Nanobody substitutions at the surface of HPr

The target is HPr from Eubacteriales, the phosphocarrier protein of the bacterial phosphotransferase system.

Target sequence: MERKVTIVNASGLHARPAGMFVKKASEFKSSVEIEFNGKKINAKSIMGVMSLGLAKGNEIKIIANGEDAQSALDALVALVESGFGE

Starting nanobody: QVQLQESGGGLVQAGGSLRLSCAASGRTSSIISVGWFRQAPGKEREFVATVFWEDGLAVYADFVKGRFTLSRDNAKNMVYLQMNSLKPEDTAVYYCGALTKDPGSFSEGYYDYWGQGTQVTVSS

Computed backbone of the complex, before any changes:
Amino acid sequence: MERKVTIVNASGLHARPAGMFVKKASEFKSSVEIEFNGKKINAKSIMGVMSLGLAKGNEIKIIANGEDAQSALDALVALVESGFGE
Amino acid sequence: QVQLQESGGGLVQAGGSLRLSCAASGRTSSIISVGWFRQAPGKEREFVATVFWEDGLAVYADFVKGRFTLSRDNAKNMVYLQMNSLKPEDTAVYYCGALTKDPGSFSEGYYDYWGQGTQVTVSS
């Protein structure tokens, strides 16, 4: 399963938004990955997420596989679209 | 200015536990997060975990794998790192560091204030 979503917060996925994303992703049993610019990383890895350098306006693909994949995608897309509380 | 002091390090056998404490003093209202780094001989200081003071959001390095738990007591300006299931490769000097500005990453260069470090030694 996969969903595309655009980063909307001014700071992008800097340390705090990245931490929020990783924590949310880690609440699900499904595997979760982010694909951006041909690079695919483990969304449950803080170092992986930070390595993408995501900024406002970047479109990413969130990829989830497992029994709770739909719930994972729904939660993560909602978090991104909320702008991480910014 | 923020001052940090670590405590709780020591010698422990593999599989054992230690609890590290970081006491913050000074202008603690400026702290955004307090975290733990470690440095083994001949290696660079590496990120272990951090907690954001506003909401208690904790972020852990991948190698932690659920073995370490960060907690905070904002009323006492304390951060605790509970380390369980310790391995010889966890042997290092552990430092607490404080962020007072919104960082771009968790690299050590973003931390403005550091403690003196506490030695953790895990014997096999």

The site on HPr comprises the helical residues Ala15, Arg16, Pro17, Gly19, Met20, Lys23, Ile46, Met47 and Met50, with His14 and Ser45 in loops. All structures and binding outcomes here are computed rather than measured.

Numbering runs sequentially along each chain, not by an antibody scheme. Every substitution is in the nanobody, and each variant is built on and compared with the reference, the best design so far.

Problem. Is a variant with aspartate in place of Phe52 and alanine in place of Pro103 predicted to bind worse than the starting design?

Solution. Yes, worse. Phe52 in CDR2 rests against HPr's Arg16, and Pro103 in CDR3 against its Ala15. The variant has no reliable pose, but both substitutions remove nonpolar surface, and either could be responsible.

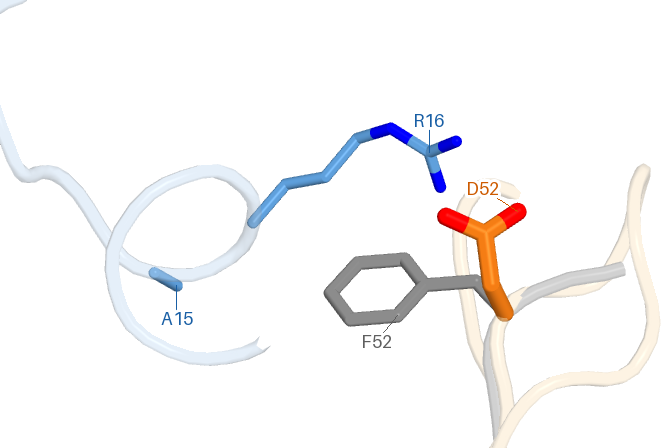
Aspartate in place of Phe52, overlaid on the reference pose near HPr's Ala15 and Arg16, with the old side chain gray, the new orange and target residues blue. Here and below, any dashes link polar atoms that lie close in one sampled model; only those that persist from model to model count as bonds in the text.

Problem. Is predicted binding gained or reduced with leucine in place of Gly104 and glutamate in place of Ser105?

Solution. Neither; it is about the same, so the reference stays. These CDR3 positions only graze HPr before and after. The nanobody's Phe106 gains contact with HPr's Met50, without evident benefit.

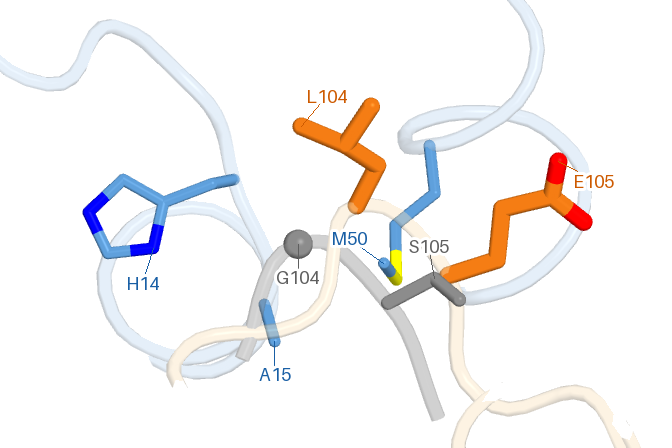
Leucine in place of Gly104 and glutamate in place of Ser105, near HPr's His14, Ala15 and Met50.

Problem. Is there any binding benefit from leucine in place of Gly104 alone?

Solution. Neither benefit nor harm is predicted, and glycine stays. It only brushes HPr's His14, Ala15 and Met50. A larger residue seems tolerated, though its placement is uncertain.

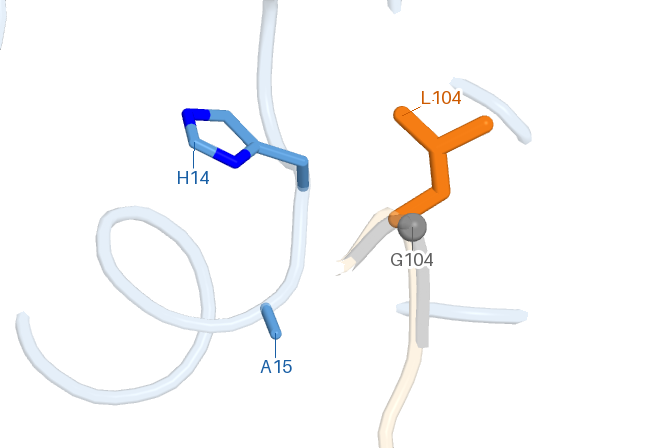
Leucine in place of Gly104, near HPr's His14 and Ala15.

Problem. Is asparagine in place of Asp55, with leucine in place of Val59, expected to enhance or reduce affinity?

Solution. It is expected to reduce it. In CDR2, Asp55 forms a salt bridge with HPr's Arg16, while Val59 meets its Gly19 and Ile46. The new pose is unresolved; lost charge or crowding by leucine could explain the decline.

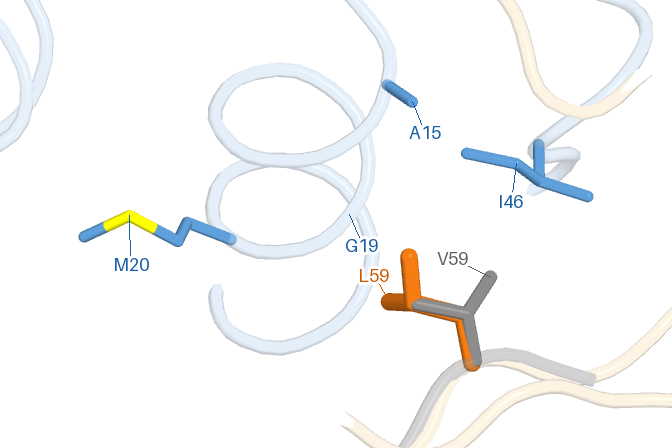
Leucine in place of Val59, overlaid on the reference pose near HPr's Ala15, Gly19, Met20 and Ile46.

Problem. With leucine in place of Trp53, does the nanobody bind HPr more tightly than the reference?

Solution. Yes, it is predicted to, and this variant becomes the reference. Neither residue at this CDR2 position touches HPr consistently. The nanobody's Leu57 gains contact with HPr's Arg16, so the effect may come indirectly, through loop shape.

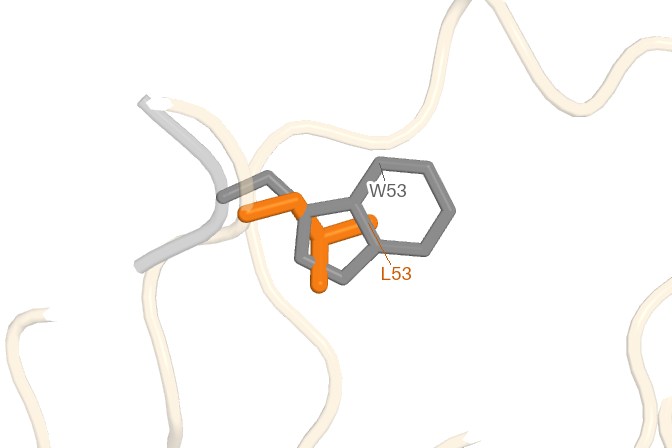
Leucine in place of Trp53, with no HPr residue close enough to draw.

Problem. Does phenylalanine in place of Asp102 improve complementarity with HPr?

Solution. No, predicted binding worsens greatly. Asp102 in CDR3 hydrogen-bonds to HPr's His14 in the starting design but has no steady partner in the current reference. With no dependable pose for the variant, contacts do not explain the loss.

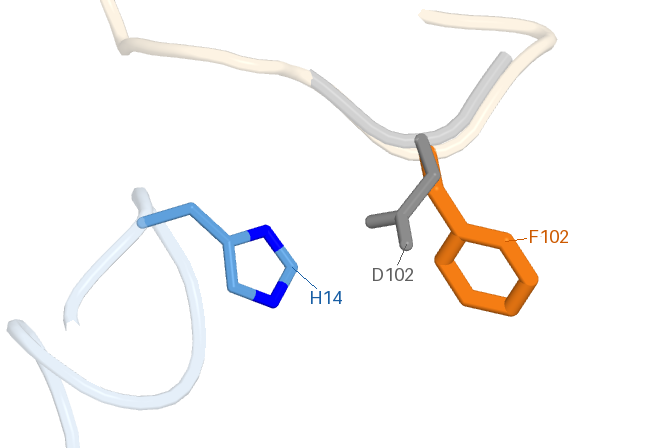
Phenylalanine in place of Asp102, overlaid on the reference pose near HPr's His14.

Problem. Is a variant with phenylalanine in place of Leu57 predicted to bind worse than the reference?

Solution. Yes, worse. Leu57 in CDR2 lies against HPr's Arg16, Gly19 and Met20. The new contacts are uncertain, but a rigid ring may fit poorly over the helix where that glycine leaves room for leucine.

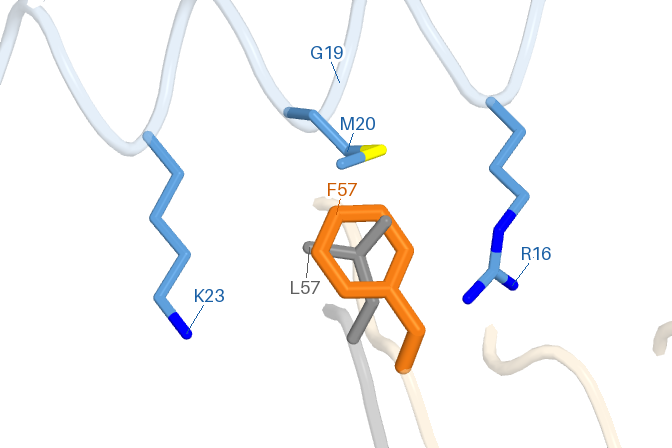
Phenylalanine in place of Leu57, near HPr's Arg16, Gly19, Met20 and Lys23.

Problem. Is predicted binding gained or reduced with serine in place of Asp55 and asparagine in place of Gly104?

Solution. It is sharply reduced. In the reference, Asp55 pairs with HPr's Arg16, and Gly104 shares a backbone hydrogen bond with its Ala15. The variant cannot be placed reliably. Serine lacks the charge and asparagine may reshape the loop, but their effects cannot be separated.

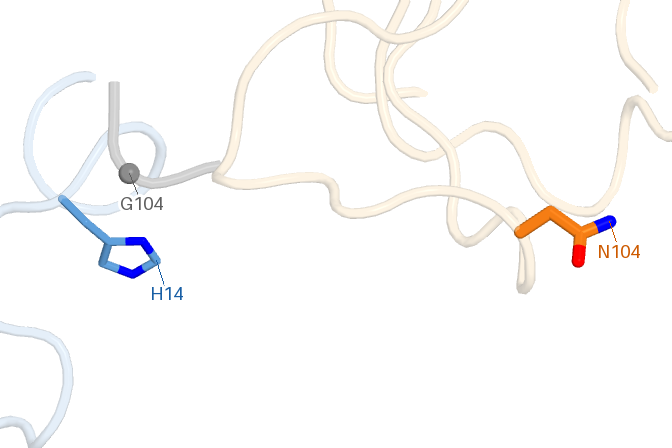
Asparagine in place of Gly104, overlaid on the reference pose near HPr's His14.

Problem. Is there any binding benefit from glutamate in place of Pro103?

Solution. None; it is a large predicted liability. Pro103 sits against HPr's Ala15 and makes a backbone hydrogen bond to its His14. No clear pose emerges for glutamate, whose charge plausibly suits this small nonpolar patch poorly.

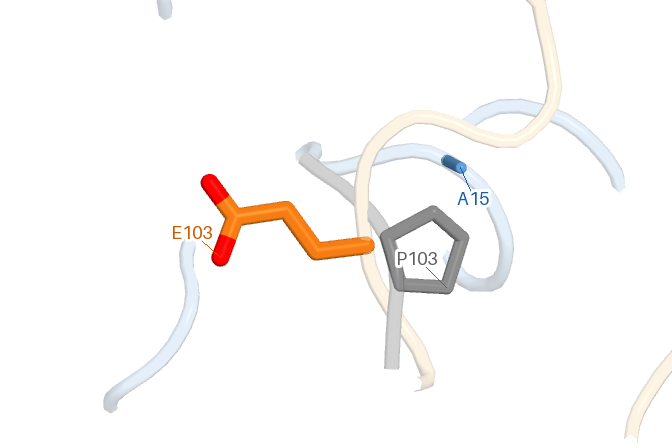
Glutamate in place of Pro103, overlaid on the reference pose near HPr's Ala15.

Problem. Is alanine in place of Asp55, with asparagine in place of Leu57, expected to enhance or reduce affinity?

Solution. It is expected to reduce it greatly. The original pair supplies the salt bridge to HPr's Arg16 and nonpolar cover for its Gly19 and Met20. Both are probably compromised, though the new arrangement is unknown.

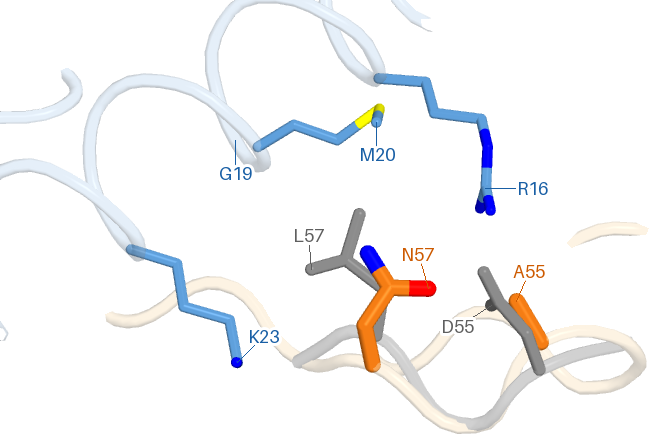
Alanine in place of Asp55 and asparagine in place of Leu57, overlaid on the reference pose near HPr's Arg16, Gly19, Met20 and Lys23.

Problem. With tyrosine in place of Ile32 and valine in place of Pro103, does the nanobody bind more tightly than the reference?

Solution. Yes, predicted binding is far tighter, making this the new reference. Tyr32 in CDR1 just reaches HPr's Arg16, whereas isoleucine has no steady contact. Val103 trades proline's contacts for a backbone hydrogen bond with HPr's Ala15.

The nanobody's Phe52 and Asp102 also settle against that alanine, and Asp102 hydrogen-bonds to the backbone of HPr's Arg16, while Leu57 loses touch with that arginine. The loops may be seated better, but neither substitution can take sole credit.

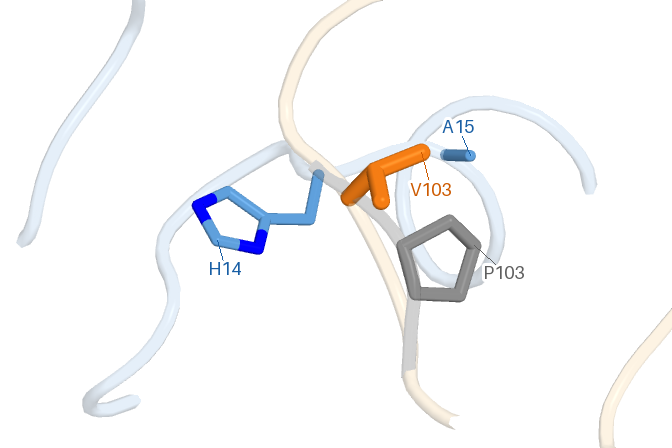
Valine in place of Pro103, near HPr's His14 and Ala15.

Problem. Does threonine in place of Leu57 improve complementarity with HPr?

Solution. No, predicted binding worsens greatly. Leu57 now spans HPr's Gly19, Met20 and Lys23. The variant's pose is uncertain, but threonine may be too short and polar. Given the phenylalanine result, this patch seems to favor leucine's size and shape.

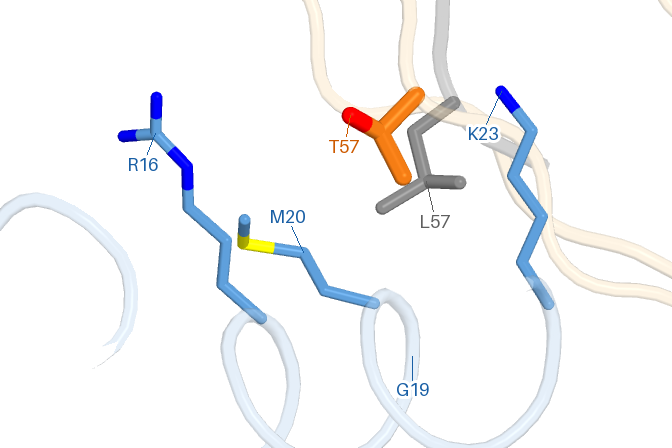
Threonine in place of Leu57, near HPr's Arg16, Gly19, Met20 and Lys23.

Problem. Is a variant with histidine in place of Gly104 predicted to bind worse than the reference?

Solution. Yes, worse. Histidine presses against and hydrogen-bonds to HPr's His14, which glycine only skims. However, the nanobody's Asp102 loses its packing against HPr's Arg16, which may outweigh the new contacts.

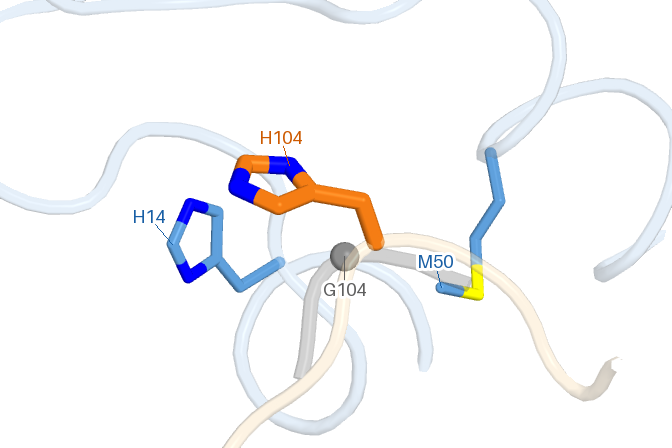
Histidine in place of Gly104, near HPr's His14 and Met50.

Problem. Is predicted binding gained or reduced with proline in place of Gly104?

Solution. It is gained, and this variant becomes the reference. Proline turns a glancing contact with HPr's His14 into close packing. Since leucine is neutral and histidine harmful in earlier designs, the advantage may lie in a compact ring that restrains the loop.

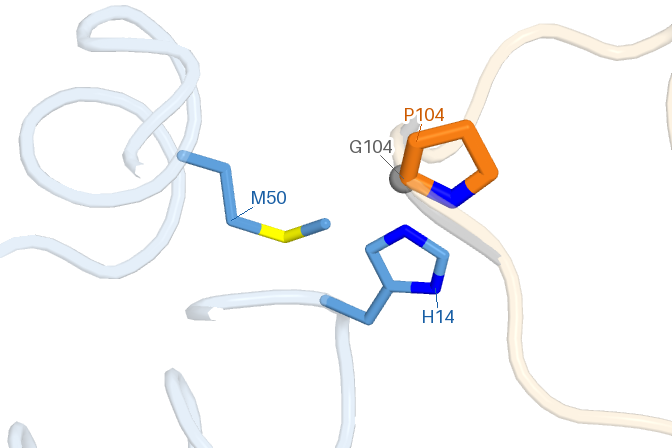
Proline in place of Gly104, near HPr's His14 and Met50.

Problem. Is there any binding benefit from proline in place of Val103 and glycine in place of Pro104?

Solution. None; restoring the starting pair is a large predicted liability. Pro103 keeps the backbone bond to HPr's Ala15 and packs there too, but position 104 draws away from HPr's His14, and the nanobody's Phe106 loses HPr's Met47. The loss exceeds the gain from Pro104 alone, suggesting that Val103 also matters.

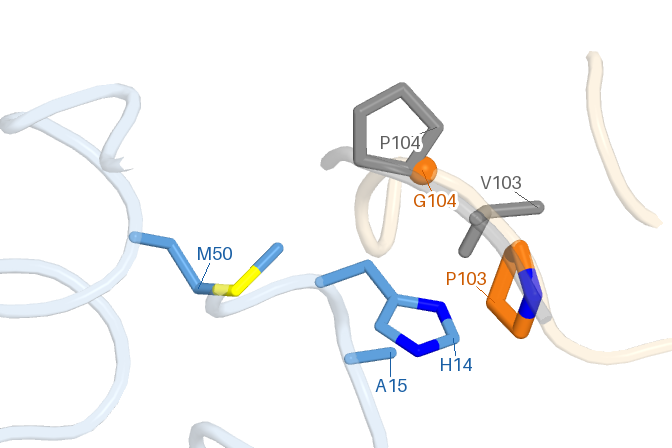
Proline in place of Val103 and glycine in place of Pro104, near HPr's His14, Ala15 and Met50.

Problem. Is lysine in place of Glu54 expected to enhance or reduce affinity?

Solution. It is expected to do neither, and glutamate stays. This CDR2 position has no lasting contact with HPr in either form, which probably explains why reversing its charge matters little.

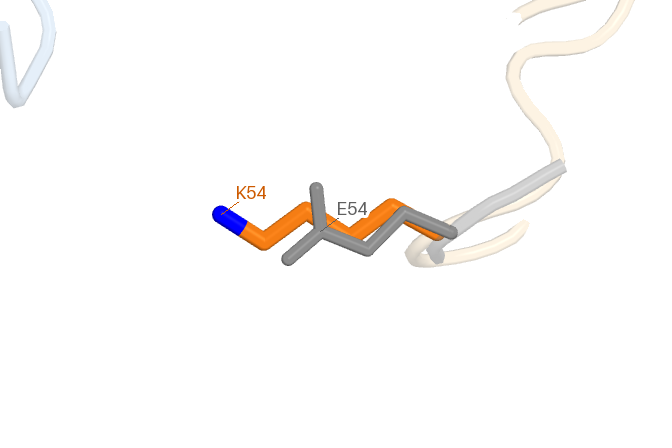
Lysine in place of Glu54, with no HPr residue close enough to draw.

Problem. With threonine in place of Val103, does the nanobody bind more tightly than the reference?

Solution. No; predicted binding is far weaker. Val103 bonds to HPr's Ala15 through its backbone, as threonine could, and the variant has no trustworthy pose, so contacts leave this unexplained. A hydroxyl may be costly to bury where valine has a methyl group.

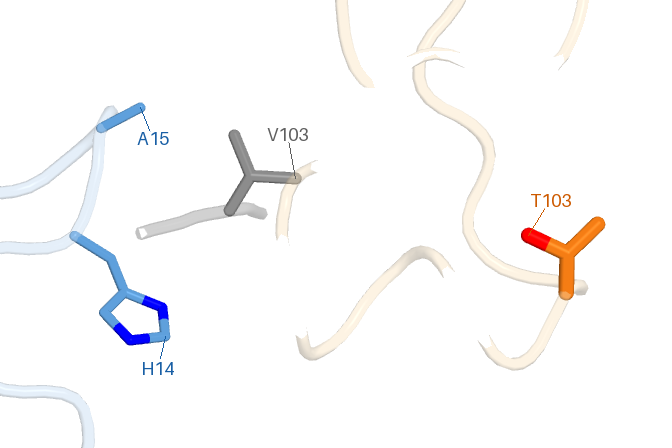
Threonine in place of Val103, overlaid on the reference pose near HPr's His14 and Ala15.

The best design carries Tyr32, Leu53, Val103 and Pro104. Its interface is modelled with confidence, and it is predicted to bind far better than the starting nanobody.

Final sequence: QVQLQESGGGLVQAGGSLRLSCAASGRTSSIYSVGWFRQAPGKEREFVATVFLEDGLAVYADFVKGRFTLSRDNAKNMVYLQMNSLKPEDTAVYYCGALTKDVPSFSEGYYDYWGQGTQVTVSS

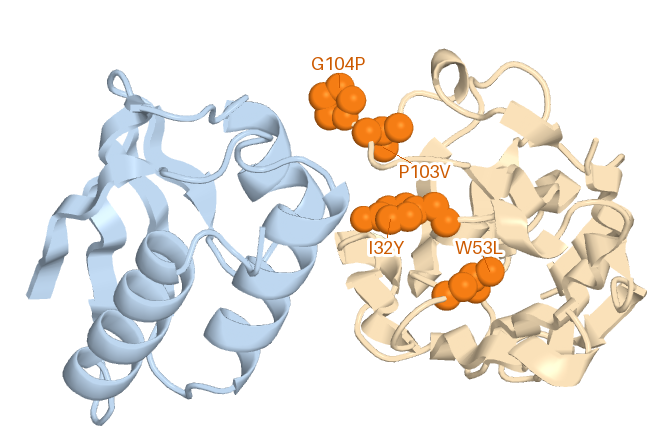
The final complex, with HPr pale blue, the nanobody pale orange and the side chains that differ from the start as orange spheres.

In CDR2, the predictions favor aromatic Phe52 against HPr's Ala15 and Arg16, with negatively charged Asp55 pairing with that arginine. Aliphatic Leu57 covers HPr's Gly19, Met20 and Lys23, and small nonpolar Val59 meets its Gly19 and Ile46. Of these four, only Leu57 is tested alone. Leucine is also favored over tryptophan at position 53, apparently indirectly.

In CDR3, they favor Asp102 bonding to the backbone of HPr's Arg16, nonpolar Val103 beside its Ala15 and rigid Pro104 on its His14. Aromatic Phe106 covers HPr's Ala15, Ile46, Met47 and Met50, while framework Phe47 meets its Met47 and Asp62 hydrogen-bonds to its Ser45, though these three nanobody positions are never varied.

The predictions argue against removing the nanobody's charge at 55, and against an aromatic or small polar residue at 57, phenylalanine at 102, a polar or charged residue at 103, or histidine at 104.